Refining an antibody Fv against a Hymenobacter immunity protein

The starting design is an antibody Fv whose VH lies across strands of the target while its VL reaches toward neighbouring loops. The target is immunity protein 35 of a polymorphic toxin system from Hymenobacter. All structures and binding effects here are model predictions, so experiments could turn out differently.

Target sequence: MIPQEHFRKIDDEQLKLVGALEGYCPVQAEGTVNAYPFYFRARWKEWAFSIAETSLMDAVDMQSFEGGEAYGFLVSGSVPGKYDASWMDYDVAEAIIKDCCRQYHQLRSA

Starting design: VH: EVQLVESGGGLVQPGGSLRLSCAASGFTSDDYKIHWVRQSPGKGLEWVARIFPLVGITRYADSVKGRFTISADTSKNTAYLQMNSLRAEDTAIYYCSRSDLPRGDPLAYWGQGTLVTVSS VL: DIQMTQSPILLSASVGDRVTITCRASQDEDFLVAWYQQRTNGSPRLLIYSDSNLESGVPSRFSGSRSGTDFTLTISSLQPEDEADYYCQQYFKEPYTFGAGTKVEIK

Computed backbone of the complex, before any changes:
Amino acid sequence: MIPQEHFRKIDDEQLKLVGALEGYCPVQAEGTVNAYPFYFRARWKEWAFSIAETSLMDAVDMQSFEGGEAYGFLVSGSVPGKYDASWMDYDVAEAIIKDCCRQYHQLRSA
Amino acid sequence: EVQLVESGGGLVQPGGSLRLSCAASGFTSDDYKIHWVRQSPGKGLEWVARIFPLVGITRYADSVKGRFTISADTSKNTAYLQMNSLRAEDTAIYYCSRSDLPRGDPLAYWGQGTLVTVSS
Amino acid sequence: DIQMTQSPILLSASVGDRVTITCRASQDEDFLVAWYQQRTNGSPRLLIYSDSNLESGVPSRFSGSRSGTDFTLTISSLQPEDEADYYCQQYFKEPYTFGAGTKVEIK
Repeated sequence: MIPQEHFRKIDDEQLKLVGALEGYCPVQAEGTVNAYPFYFRARWKEWAFSIAETSLMDAVDMQSFEGGEAYGFLVSGSVPGKYDASWMDYDVAEAIIKDCCRQYHQLRSA
Repeated sequence: EVQLVESGGGLVQPGGSLRLSCAASGFTSDDYKIHWVRQSPGKGLEWVARIFPLVGITRYADSVKGRFTISADTSKNTAYLQMNSLRAEDTAIYYCSRSDLPRGDPLAYWGQGTLVTVSS
Repeated sequence: DIQMTQSPILLSASVGDRVTITCRASQDEDFLVAWYQQRTNGSPRLLIYSDSNLESGVPSRFSGSRSGTDFTLTISSLQPEDEADYYCQQYFKEPYTFGAGTKVEIK
């Protein structure tokens, strides 16, 4: 099987999302949602998405810091198979990121 | 030909400030990151900071967080490292380096470096 | 932070010798490791990226490999121009970290 992409720009004006997906093992993305930094990582059986709403904590560090969700928004999920997330299709990763952004905006607008 | 040229190094007293520049020429891709890496006899090569201009995200080594600020002016093809509250241990040769994203983040291009000396 | 432990610190070899330099990562994860050459008074030069991919313009006598958390740079037949310092670097997780370096001398 031939890999299709190792880098993809993401730009969604309605979600105020600007970012880029890169690499495999893990699949990663970074950028901004409403000008706040976000980080996405997919590896092994799971993925995580974080938005840092303060300069006191980087979005990437929120995912490994106990209580990191207090610095913004943090959500995670799992996939079937042990390594499926490490090799996640970029269409799937982008869909997850956008869904996380929708959850974030809904939470902050309430 | 592609080229990175650092400037702005010099001698400064502890607590002082310097601004380093990294001028890029000959590059055609906008999908890149700029890194600062420093080299000293005591610490060897140490990654300091990087910026991803496309998305505006910066990251810093813990040793420089709060003191150093990386920025980029893409219209001038130039990245900067603002160094404040300098300490003796910041003495090093500072390189800028560029990674091109289709390959991930290997540091494929390096400037010749600029020396920063922090001493009384 | 991920520590990269590089060995040997100093390697003295003759032209034509096979030279091997090793880095060990402190954590058991899938990594991206690069290797750099730095000649006296020069800047680092990328040789190998993603563990084993040869950078464009680098001679084919250079190769990289991985076994678990051990990463190896090999020069199959040492040439006089290969006298330099060599560094490994992980770029999987920020902060990116380098090995302490290996000085390769021609004897």

Numbering is sequential along each chain. Binder residues carry VH or VL, and all others belong to the target. VH F52, V55 and I57 cover a patch around target G19, A20 and G31, while VH K33, R50 and R59 pair with acidic side chains. VL D30 and F92 meet the loop around target C25.

In the first step, VH R50->N / VL E29->A replaces residues that form salt bridges with target E30 and R43, respectively. Is it true that this would impair recognition? True, predicted recognition is far poorer, and the starting design stays. The binder cannot be placed reliably, plausibly because neutral side chains cannot maintain either charge pair.

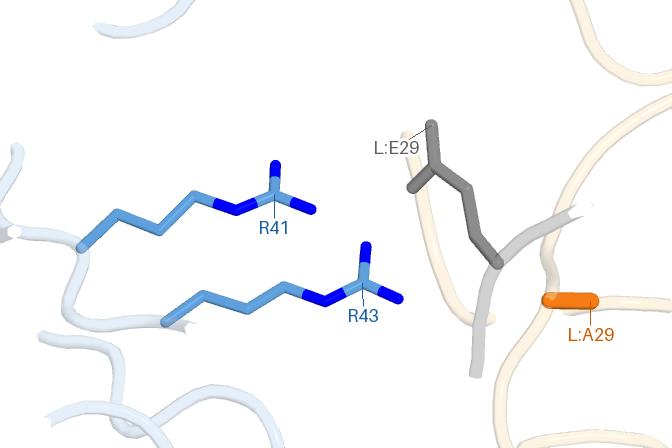
VL E29->A is laid onto the earlier pose near target R41 and R43, with the old side chain gray, the new one orange and target residues blue. Each close-up shows one of several predicted models, with close polar atoms joined by dashes; some don't hold up in repeat predictions, and the text doesn't count them.

VH R50 pairs with target E30, and VH R59 with D58 and D61 while touching V60. Would VH R50->S / VH R59->K disrupt binding? Yes, modelled binding suffers severely, and no convincing arrangement emerges. Serine loses the charge and lysine shortens the reach, so either could contribute.

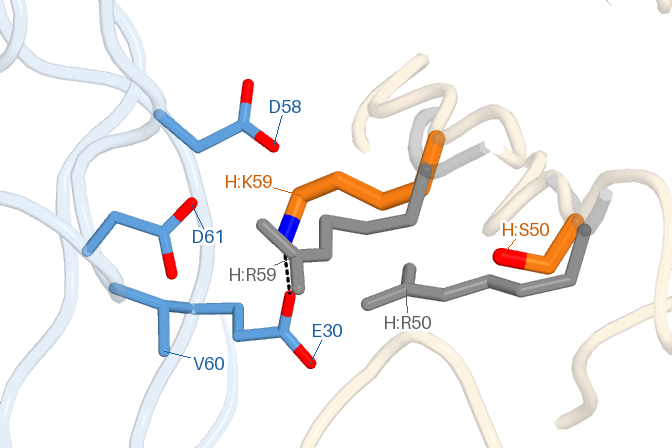
VH R50->S / VH R59->K is shown with target E30, D58, V60 and D61.

Imagine changing only VH L101->K, where leucine rests against target F7. How would affinity compare? It is predicted to be much lower. The binder's position becomes uncertain, perhaps because a charged tip suits this hydrophobic contact poorly.

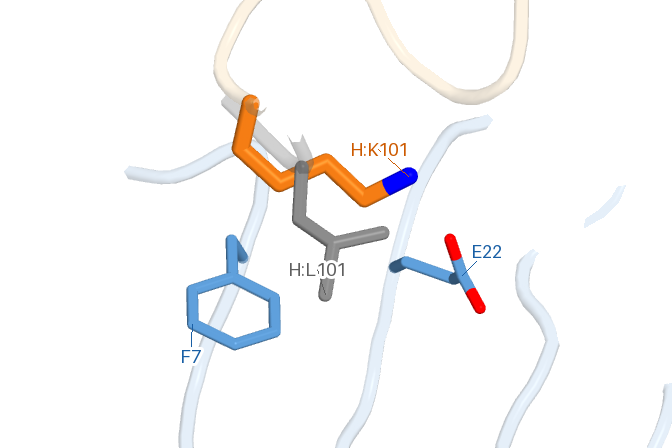
VH L101->K is laid onto the earlier pose beside target F7 and E22.

VH I57 lies against target E30, G31 and P37. VH I57->N would impair recognition: true? True, a large loss is predicted, with no dependable placement. Asparagine is similar in size but polar, which suggests that nonpolar packing matters here.

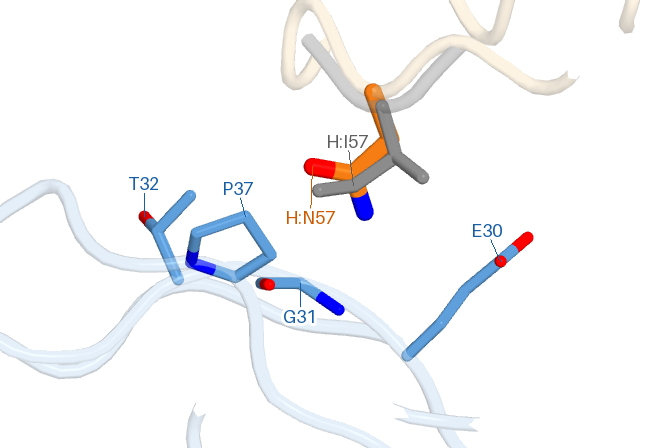
VH I57->N is laid onto the earlier pose near target E30, G31 and P37.

VH L101 touches target F7, whereas VL K93 has no lasting partner. Would VH L101->P / VL K93->F disrupt binding? No, predicted binding is greatly enhanced, and this becomes the best design so far. The proline touches F7 and E22, and the phenylalanine meets P26 and R41. VL D30 gains a salt bridge to R43, while VL F92 reaches G23 and hydrogen-bonds to Q28 through its backbone. The added aromatic packing may help, though neither substitution is tested alone.

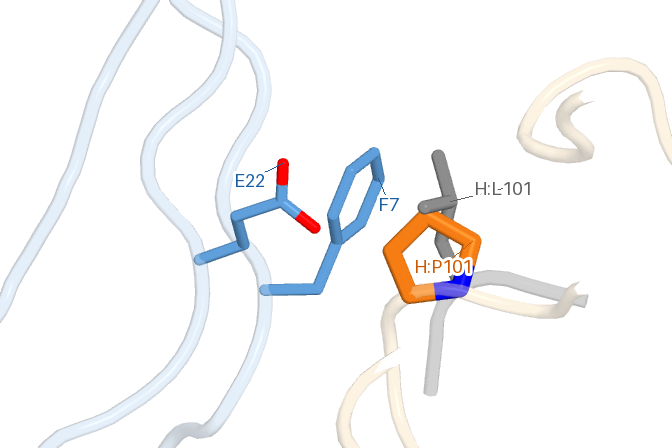
VH L101->P is shown with target F7 and E22.

VH V55 now contacts target V18, G19 and G31, and VL E29 pairs with R43. How would affinity compare after VH V55->P / VL E29->L? Computed affinity is far lower than for the best design so far, and the complex is poorly defined. Proline may distort the loop, and leucine cannot form the salt bridge.

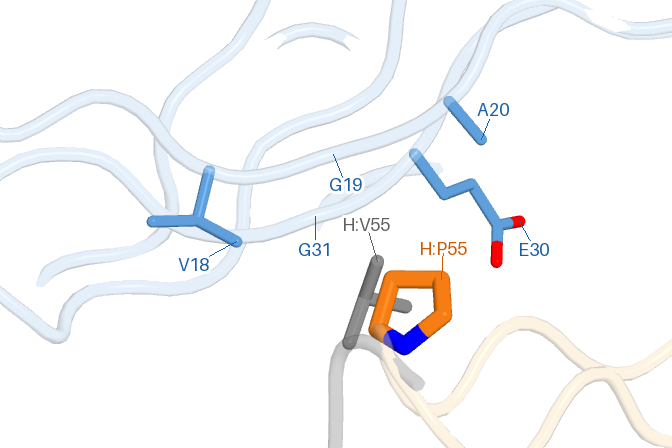
VH V55->P is shown with target V18, G19 and G31.

VH P101->H / VL F93->S replaces the proline against target F7 and E22 and the ring against P26 and R41. Is it true that recognition would suffer? True, it is predicted to weaken. The binder sits differently: histidine contacts I2 and H6 and hydrogen-bonds to the P3 backbone, while serine hydrogen-bonds to R43. These contacts apparently fail to repay the lost packing.

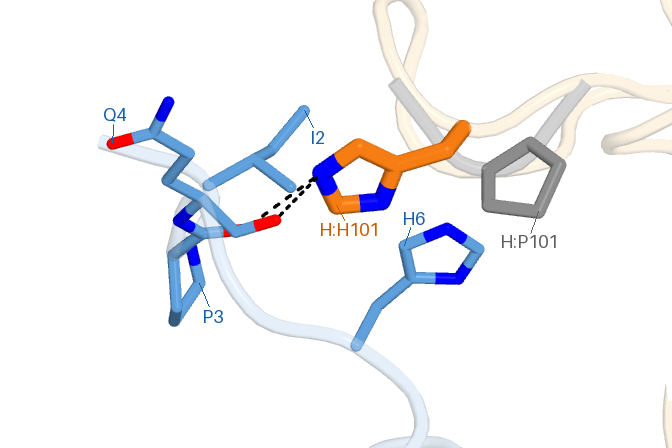
VH P101->H is shown near target I2, P3 and H6, with the old binder laid onto the new pose.

VH L54 leans on target K9, and VH D105 sits near the similarly charged E22. Would VH L54->Y / VH D105->R disrupt binding? No, modelled binding improves, and both substitutions carry forward. Tyrosine covers K9, V18 and G19 and hydrogen-bonds to the I10 backbone, while arginine finds no regular partner. VL D30 trades its R43 salt bridge for a hydrogen bond to S86, and VL F93 reaches R43. Broader packing, relief of repulsion or both could explain the gain.

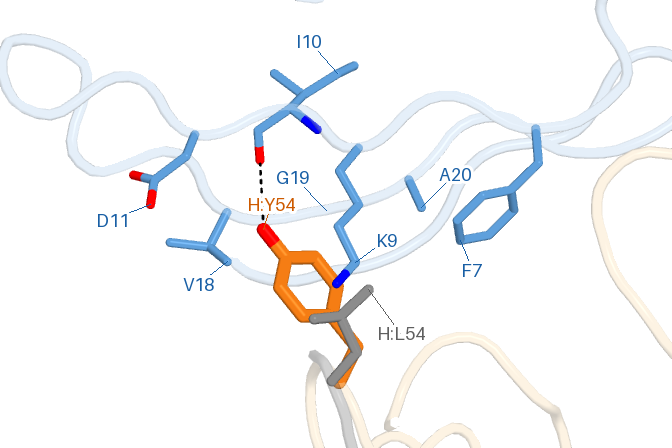
VH L54->Y is shown with target K9, I10, V18 and G19.

Consider VH R50->K / VH R103->I, where the first arginine pairs with target E30 and the second makes no consistent contact. How would affinity compare? It is expected to be far lower, and no trustworthy placement appears. Lysine may lack the geometry that E30 needs, although the isoleucine could also disturb its own loop.

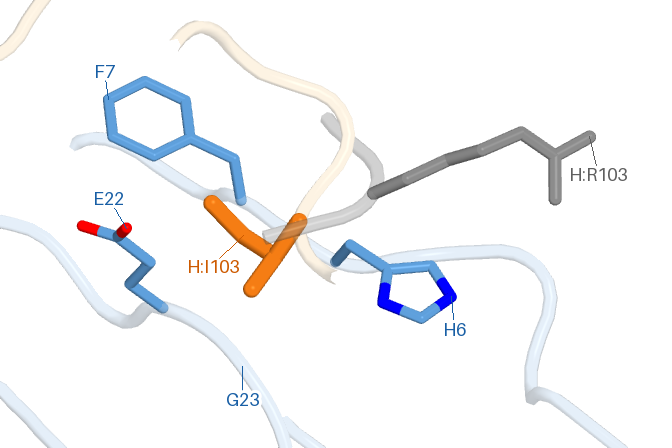
VH R103->I is laid onto the earlier pose near target H6, F7, E22 and G23.

VL F92 rests on target P26, and its backbone hydrogen-bonds to Q28. VL F92->G would impair recognition: true? Not true; predicted recognition improves, and glycine is kept. The hydrogen bond survives, while the ring's contact disappears and VH I57 leaves P37. The contacts do not explain the gain.

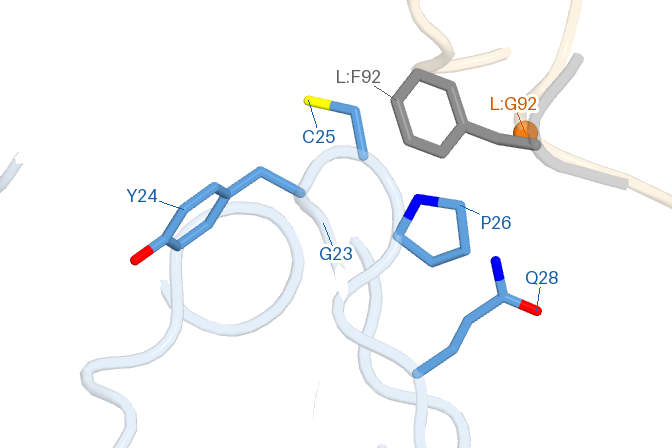
VL F92->G is shown with target C25, P26 and Q28.

VH R50 still pairs with target E30, and VH Y54 covers K9, V18 and G19. Would VH R50->H / VH Y54->W disrupt binding? Yes, computed binding weakens. Tryptophan covers the same residues, but histidine only grazes E30. The lost salt bridge is the likelier cause, despite added contacts by VH I57, R59 and K65.

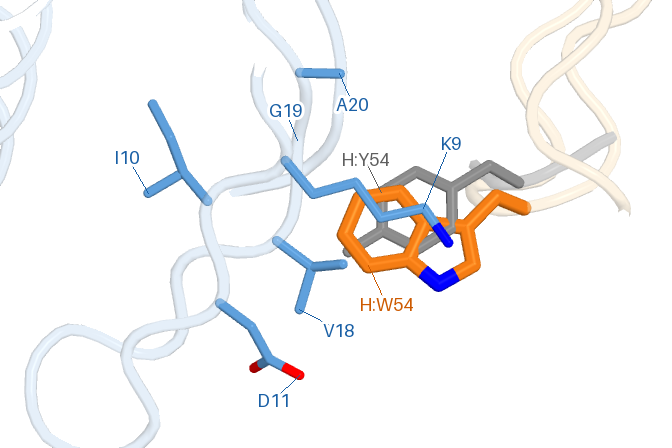
VH Y54->W is shown with target K9, V18 and G19.

VH P101 touches target F7 and E22, while VL D30 touches C25 and hydrogen-bonds to S86. How would a version with VH P101->L / VL D30->E compare? Its predicted affinity is higher, making it the best design so far. Leucine contacts only F7. Glutamate keeps the hydrogen bond and lies against C25, W44 and S86, so its longer reach may help despite nearing the acidic D84. The step does not separate the two effects.

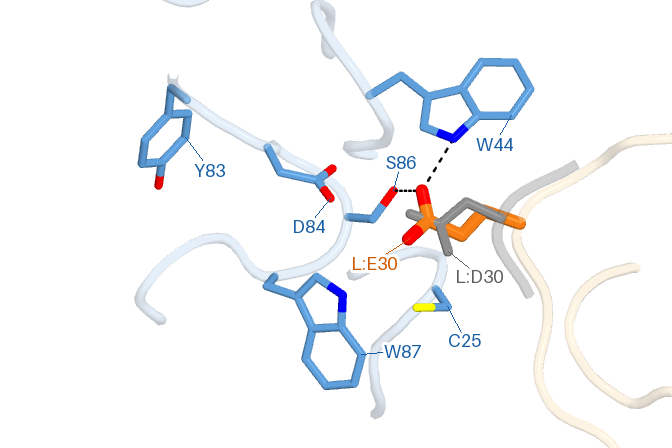
VL D30->E is shown with target C25, W44, D84 and S86.

VH P102 contacts target F7, and VL L32 contacts C25. Is it true that VH P102->S / VL L32->F would impair recognition? Not true; modelled recognition stays about steady, and the pair is not adopted. Serine only brushes H6 and F7, while phenylalanine meets Y24, C25 and W87. A loss and a gain may cancel.

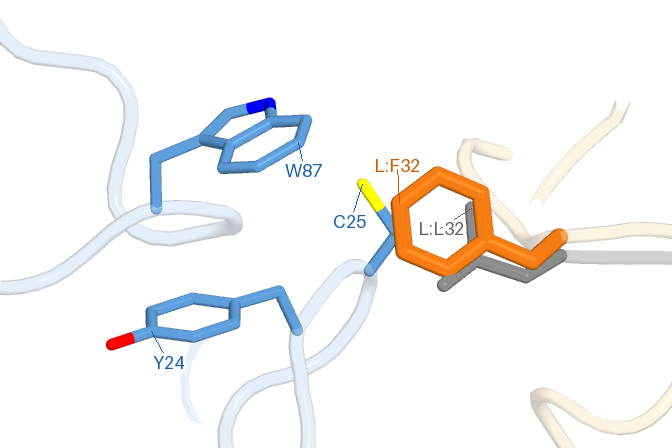
VL L32->F is shown with target Y24, C25 and W87.

Would VH Y54->D / VL L32->F, replacing the tyrosine over target K9, V18 and G19 and the leucine on C25, disrupt binding? Yes, predicted binding falls sharply. Aspartate scarcely reaches K9, phenylalanine meets Y24 and W87, and VL E30 gains contact with Y83 while losing its packing against S86. Since the same phenylalanine is tolerated in the previous step, losing the tyrosine ring is the likelier cause.

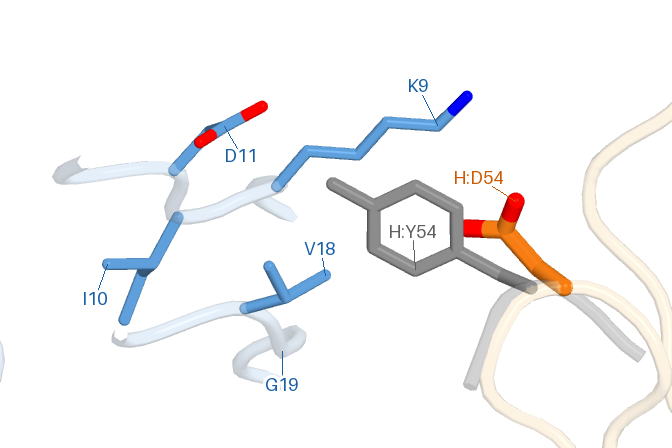
VH Y54->D is shown with target K9, V18 and G19.

VH F52 nestles against target F7, A20 and E30, while VH R59 engages D58, V60 and D61. How would affinity compare with VH F52->T / VH R59->V? It is predicted to be much lower, leaving the binder without a clear position. Lost aromatic packing and lost salt bridges could each contribute.

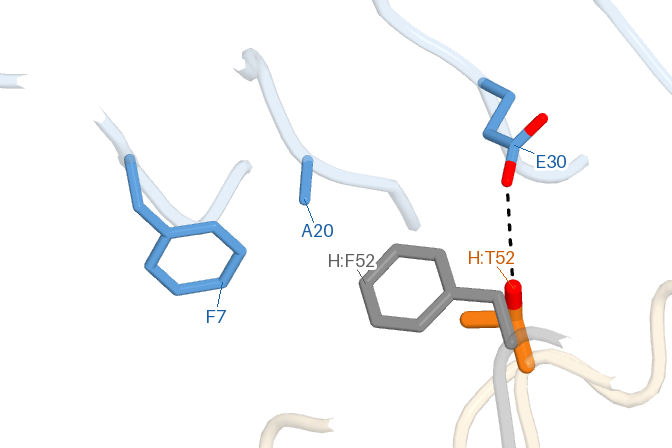
VH F52->T is shown with target F7, A20 and E30.

The best design overall carries VH L54->Y / VH D105->R / VL D30->E / VL F92->G / VL K93->F, with VH L101 restored. Its interface is modelled with confidence, and it is predicted to bind far better than the starting design.

Final design: VH: EVQLVESGGGLVQPGGSLRLSCAASGFTSDDYKIHWVRQSPGKGLEWVARIFPYVGITRYADSVKGRFTISADTSKNTAYLQMNSLRAEDTAIYYCSRSDLPRGRPLAYWGQGTLVTVSS VL: DIQMTQSPILLSASVGDRVTITCRASQDEEFLVAWYQQRTNGSPRLLIYSDSNLESGVPSRFSGSRSGTDFTLTISSLQPEDEADYYCQQYGFEPYTFGAGTKVEIK

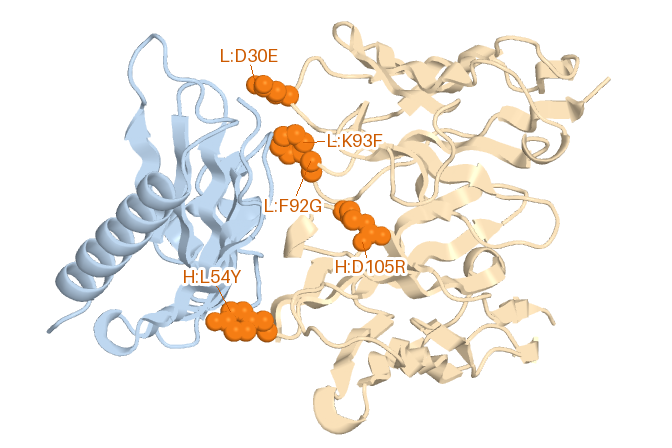
The final complex shows the target in pale blue and the binder in pale orange, with side chains that differ from the start as orange spheres.

The predictions favor a nonpolar and aromatic centre over the target's strands: rings at VH 52 and 54, aliphatic side chains at VH 55 and 57, and leucine or proline at VH 101 against F7. Around it they favor complementary charges, with VH R50 and K33 facing target E30, VH R59 facing D58 and D61, and VL E29 facing R43. The preferred VL also has glutamate at 30, glycine at 92 and phenylalanine at 93.

The clearest things to avoid are asparagine at VH 57 and lysine at VH 101, each tested alone. Paired substitutions also argue against proline at VH 55, small polar residues at VH 52 or 54, and replacing VH R59 or VL E29. Every replacement of VH R50, even lysine, comes with weaker predicted binding, though always alongside a second change.